# Reading the interface between a minibinder and a BrnT family toxin

An aspartate sits beside a phenylalanine on one strand of our target, a BrnT family toxin, placing a negative charge next to an oily ring. How should a 64-residue minibinder meet such a surface? Every structure and binding verdict here comes from computation, not from experiment.

Target sequence: MDDRWTWDPIKAERNLAKHRVSFELAALVFQDPMQLTFDDPERSEMRFRTLGSVGGAVLVVAHTCPTETEPGRIISARRATPRERRMYHEKP

Starting binder: MEIEVDGRRARFVEARLTLRRDGREKRPIMAAWVVREDGRWELYNNPLTEHLEVLEVRVLRELA

This is the structural model for those sequences.
């Protein structure tokens, strides 16, 4: 069971309305062995963006990560832009 | 899961990373591809290293 991920249900509802991506779907990105994770340096909290494929779509998920004491949080999720899709497929 | 890439065995694992940015350390747990180098685990082809230091990689378990 994926107890590692949690989220604010109000943010999840807003994200689904805005981006048409559920956070349940977004969490599946972390099972993609071809995922790419980038540091998001504009926050004091250590946050990340992960690109991954779910059901043939490349998603971009903004998140924290689990630690020994806390689950990771999903903050937002959307479909990748064409540039981001190329990055995912071509890898750094 | 384990694959061979360029003669190296890369494993997909859950790992605790010790990361440093701006003098602060964090120890997130995340999925990552790793390889064995000189008696230690290192991240394989991972863009996190562009902006932060990876001080330690501790493998917790192998992922399928």

Each variant makes one mutation in the best design so far and is compared with it.

## 1. R21→M

Problem: If we swap in R21→M, does the binder hold the target any differently?

Solution: Yes, it is predicted to lose some hold. R21, on the binder's second strand, lies against target D39 and forms a salt bridge with it. Methionine is long but uncharged, and no reliable pose emerges. This acidic region probably prefers a polar partner.

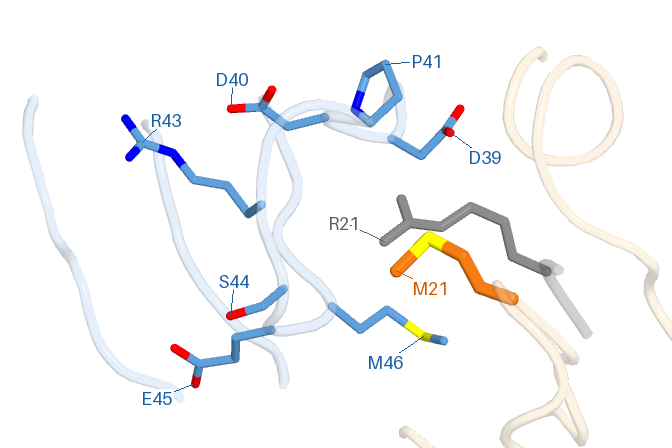
R21→M near target D39, P41 and M46, with the old side chain gray, the new one orange and target residues blue. The close-ups each come from a single predicted structure, whose polar contacts are dashed; some don't hold up in repeat predictions, and the text doesn't count them.

## 2. A31→E

Problem: Would A31→E tighten or loosen the grip?

Solution: Loosen it greatly, the prediction says. A31, on the binder's fourth strand, only grazes target F30 and Q35. With glutamate, the binder cannot be placed with confidence. A larger, charged group may be hard to accommodate beside that aromatic ring.

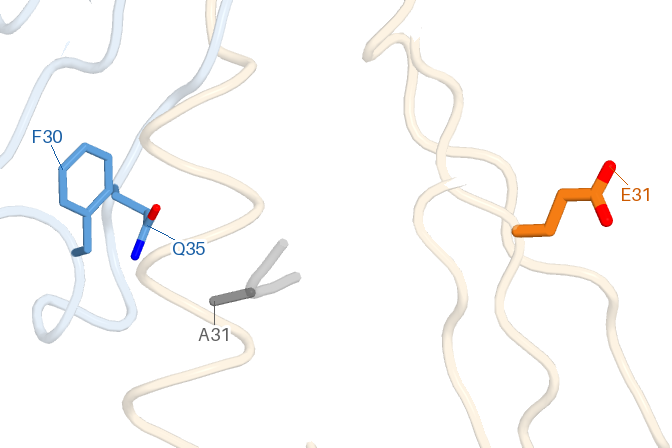
A31→E laid onto the earlier pose, with target F30 and Q35.

## 3. A31→I

Problem: How does A31→I stack up against the best design so far?

Solution: Behind it in predicted binding. Isoleucine might seem able to extend alanine's faint contact with target F30 and Q35, yet the pose is again uncertain. The penalty is smaller than glutamate's, suggesting that charge hurts and that added hydrophobic bulk is not enough.

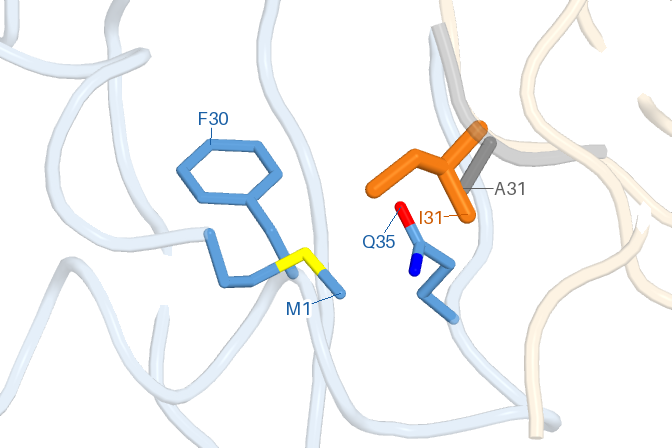
A31→I with target M1, F30 and Q35.

## 4. E14→I

Problem: Would you keep E14→I or drop it?

Solution: Drop it; predicted binding suffers badly. E14, on the binder's second strand, forms a salt bridge with target R4. Isoleucine suits a strand but cannot pair with a charge, and no dependable pose remains. That pairing probably helps position the binder.

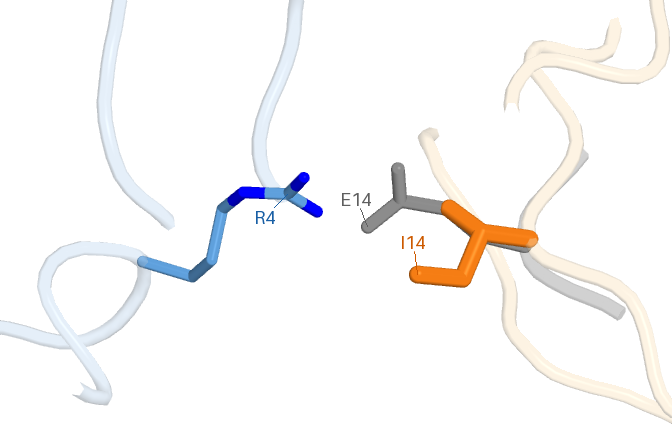
E14→I laid onto the earlier pose, with target R4.

## 5. W33→F

Problem: Is the W33→F variant a stronger binder?

Solution: No, it is predicted to be much weaker. W33, on the binder's fourth strand, rests on target P33 and hydrogen-bonds to its backbone. Phenylalanine is smaller and lacks the ring NH, and the model settles on no clear pose. Either difference could be responsible.

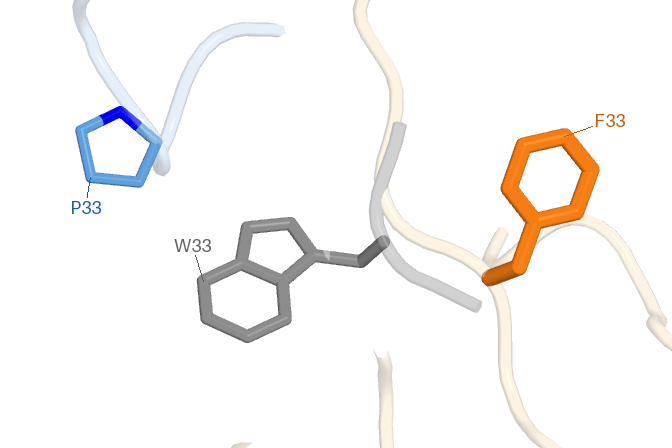
W33→F laid onto the earlier pose, with target P33.

## 6. L48→V

Problem: Is binding gained or reduced with L48→V?

Solution: Sharply reduced, by prediction. From a binder loop, L48 nestles against target T37, F38, D39 and F48. The valine variant has no trustworthy pose. Valine is also hydrophobic, but it is shorter and branches closer to the backbone, so reach and shape probably matter.

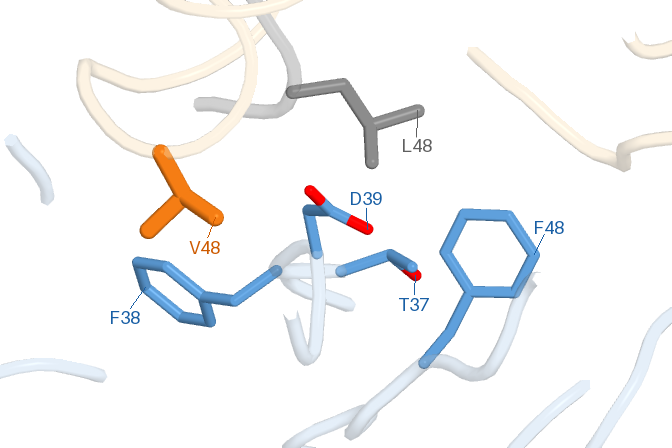
L48→V laid onto the earlier pose, with target T37, F38, D39 and F48.

## 7. F12→S

Problem: With F12→S swapped in, does the binder's hold change?

Solution: Yes, much of its predicted hold is lost. F12, on the binder's second strand, leans on target P33. With serine, the placement becomes uncertain; the side chain may simply be too short to reach that target loop.

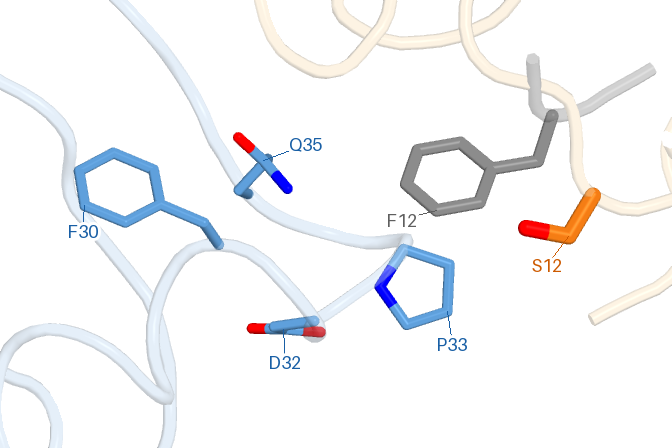
F12→S laid onto the earlier pose, with target F30, D32, P33 and Q35.

## 8. A31→P

Problem: Would A31→P make the grip tighter or looser?

Solution: Tighter, in the model. Where the binder's alanine only brushes target F30 and Q35, proline sits firmly against Q35. Its compact, uncharged ring may add contact without projecting as glutamate or isoleucine would, and may also steady the backbone. We carry P31 forward.

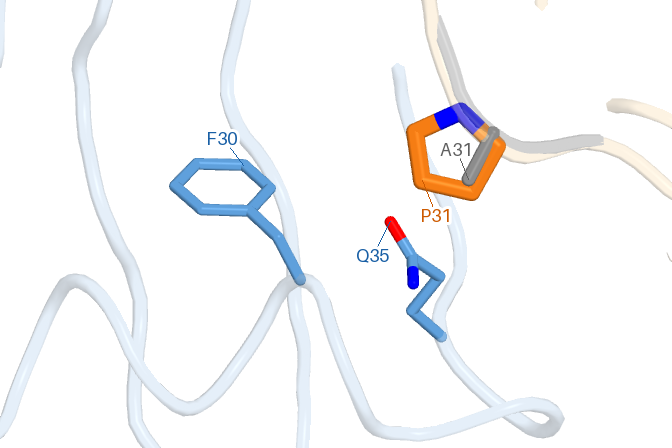
A31→P with target F30 and Q35.

## 9. P47→R

Problem: Where does P47→R stand against the best design so far?

Solution: Far behind in predicted binding. The binder's loop residue P47 rests on target F38. Arginine instead touches target L36 and hydrogen-bonds to the backbone of target M34, Y88 and E90. The pose shifts: binder M1 and F12 leave target P33, and binder L19 leaves target M46. The new bonds apparently do not repay the disturbed fit.

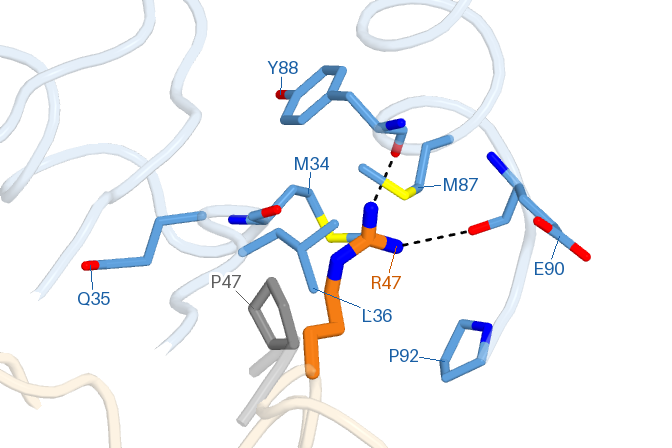
P47→R with the old binder laid onto the new pose, showing target M34, L36, Y88 and E90.

## 10. F12→E

Problem: Should we keep F12→E or drop it?

Solution: Drop it; computed binding falls steeply. The binder gives up the ring that meets target P33, and no convincing pose is found. Glutamate reaches farther than serine, but its charge may be repelled by nearby target D32, and it cannot donate hydrogen bonds to backbone carbonyls.

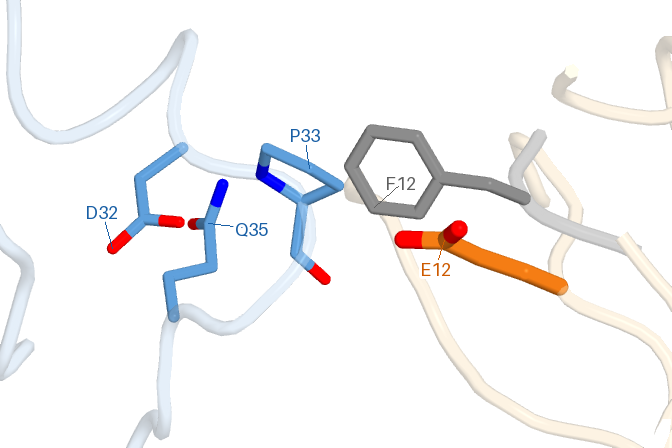
F12→E with target D32, P33 and Q35.

## 11. L52→H

Problem: Does L52→H make a stronger binder?

Solution: No, a weaker one is predicted. At this binder loop position, histidine touches target D39 just as leucine does. The losses lie elsewhere: binder L19 leaves target M46 and F48, and binder R21 loses its hydrogen bond to the backbone of target R43. Leucine may help seat these neighbors.

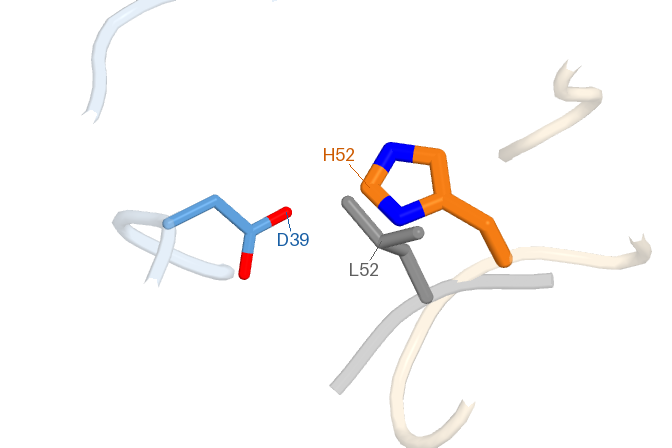
L52→H with target D39.

## 12. F12→R

Problem: Do we gain or lose binding with F12→R?

Solution: We gain, according to the prediction. The binder trades a ring resting on target P33 for hydrogen bonds to the backbone of target P33 and Q35. Arginine combines reach with hydrogen-bond donors, which plausibly explains why it differs from serine and glutamate.

Elsewhere, binder M1 moves from target P33 to M34, binder I3 meets target P92, and binder M30 meets target T37. Binder R21 loses its salt bridge to target D39, so that bridge appears dispensable here. We carry R12 forward alongside P31.

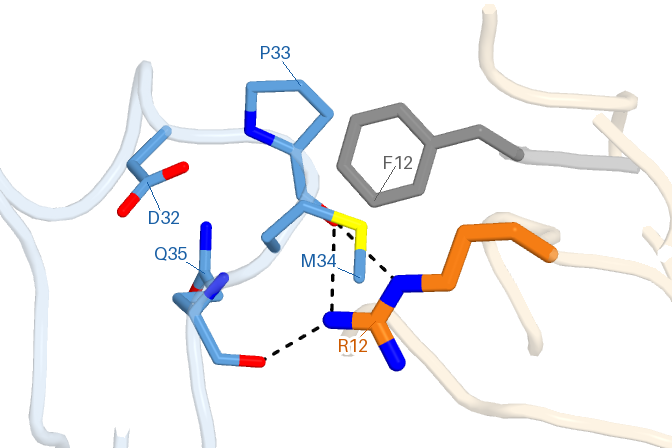
F12→R with target D32, P33, M34 and Q35.

## 13. E14→M

Problem: If we swap in E14→M, does the binder hold on any differently?

Solution: Yes, its predicted hold weakens greatly. The salt bridge to target R4 disappears, and the binder adopts a different pose, with methionine against target D3 and P66. Neither branched isoleucine nor flexible methionine replaces glutamate, which points to the charge as the important feature.

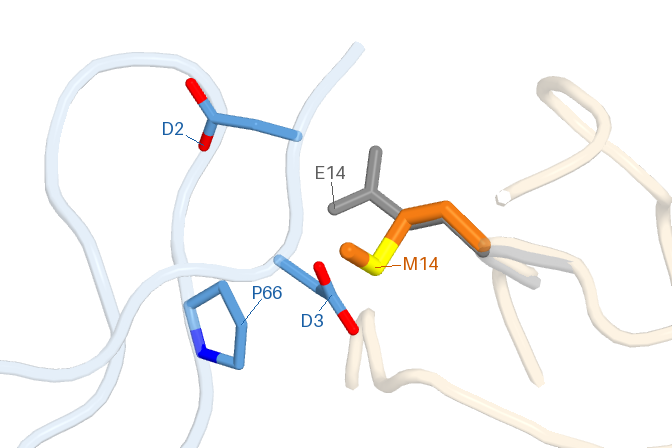
E14→M with the old binder laid onto the new pose, showing target D2, D3 and P66.

## 14. I3→V

Problem: Would I3→V tighten or loosen the grip?

Solution: Loosen it considerably, in the model. I3, on the binder's first strand, touches target P92; valine, one carbon smaller, keeps no lasting target contact. The pose shifts, and binder R12 exchanges its backbone hydrogen bonds for a salt bridge with target D3. A small loss of reach seems enough to unsettle this edge.

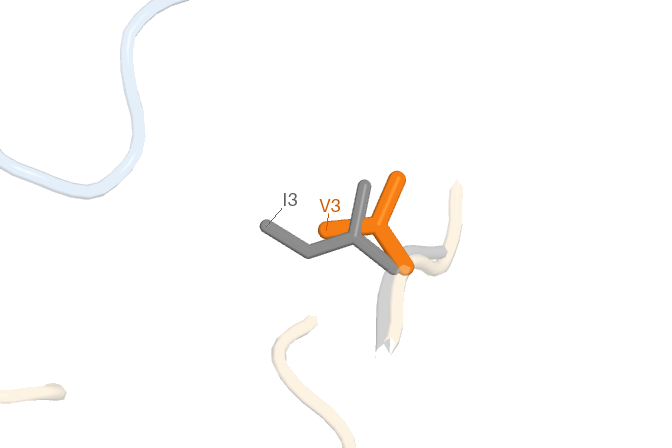
I3→V with the old binder laid onto the new pose and no target residue close enough to draw.

## 15. Y44→M

Problem: How does Y44→M compare with the best design so far?

Solution: Its predicted binding is far behind. Y44, in a binder loop, lies against target P92, whereas methionine finds no stable contact. Binder I3 also loses target P92, and binder M1 loses target M34, although binder R21 regains its bridge to target D39. A flat aromatic ring probably supports that proline better than a flexible chain does.

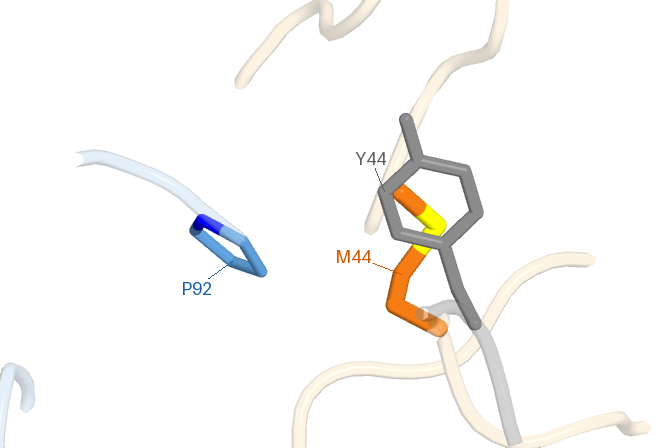
Y44→M with target P92.

## 16. L48→K

Problem: Is L48→K one to keep or to drop?

Solution: Drop it; modelled binding is much poorer. Leucine's contacts with target F38 and D39 give way to a hydrogen bond between the binder's backbone and that of target T37. Lysine forms no salt bridge with target D39. The pose shifts, separating binder P47 from target F38 and binder M30 from target F48. Together with valine, this suggests a need for leucine's particular nonpolar shape.

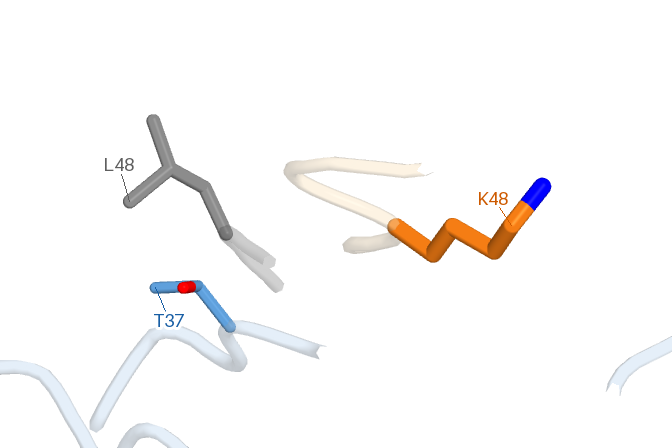
L48→K with the old binder laid onto the new pose, showing target T37.

## 17. P31→A

Problem: With R12 in place, is the P31→A variant a stronger binder?

Solution: No, it is expected to be far weaker. The firm contact with target Q35 fades to a graze. Binder M1 loses target M34 and binder I3 loses target P92, while the bridge from binder R21 to target D39 returns. This reversal indicates that proline still contributes alongside arginine, perhaps by keeping this side of the binder seated.

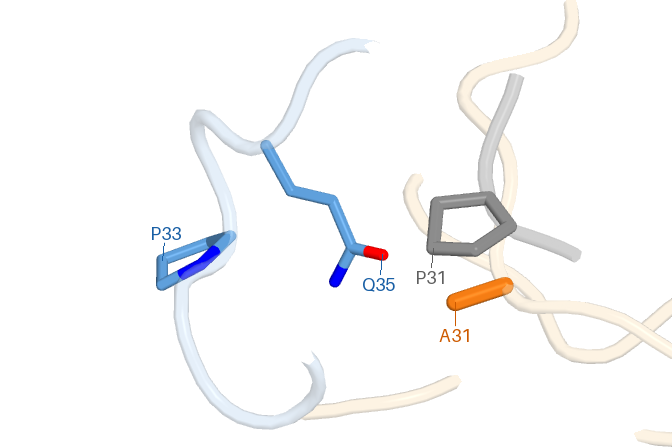
P31→A with target P33 and Q35.

## The resulting design

The best design overall is variant 12, which carries A31→P and F12→R. Its predicted binding is far better than that of the start, and its interface is modelled with confidence.

Final binder: MEIEVDGRRARRVEARLTLRRDGREKRPIMPAWVVREDGRWELYNNPLTEHLEVLEVRVLRELA

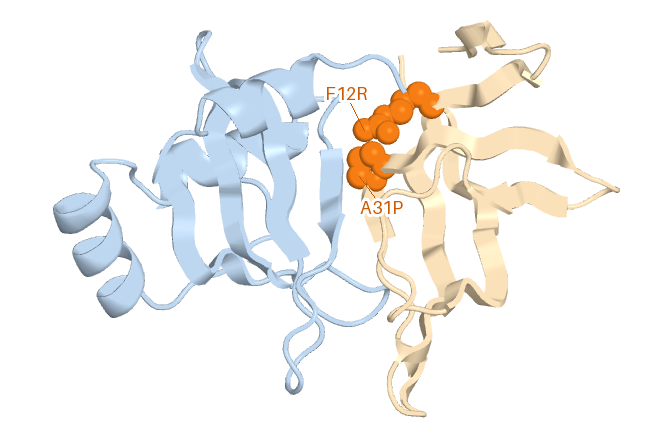
The whole final complex, with the target pale blue, the binder pale orange and the side chains that differ from the start as orange spheres.

## What this target wants from a binder

At the target's P33–Q35 loop, the predictions favor a long hydrogen-bond donor, binder R12, and a compact ring, binder P31. Opposite target R4 they favor a negative charge, binder E14.

They also favor closely fitted nonpolar surfaces. Binder I3, W33 and Y44 gather around target P92, with W33 also touching target M34. Binder P47 meets target F38, while binder L48 and L52 rest against the strand carrying target D39. Binder R21 fares better than methionine and, in the final model, hydrogen-bonds to the backbone of target E42, S44 and E45.

Other contacts are present but untested by mutation: binder R16 pairs with target E68, binder I29 makes a backbone hydrogen bond with target P66, binder T49 hydrogen-bonds to target D39, and binder L19 and M30 cover target F48.

The predictions argue against glutamate at binder positions 12 and 31, serine at 12, hydrophobic replacements at 14, positive charges at 47 and 48, and histidine at 52. They also discourage trimming I3, W33, Y44 or L48 in the binder. A new hydrogen bond or salt bridge is no guarantee of a predicted gain, so always check what the rest of the interface gives up for it.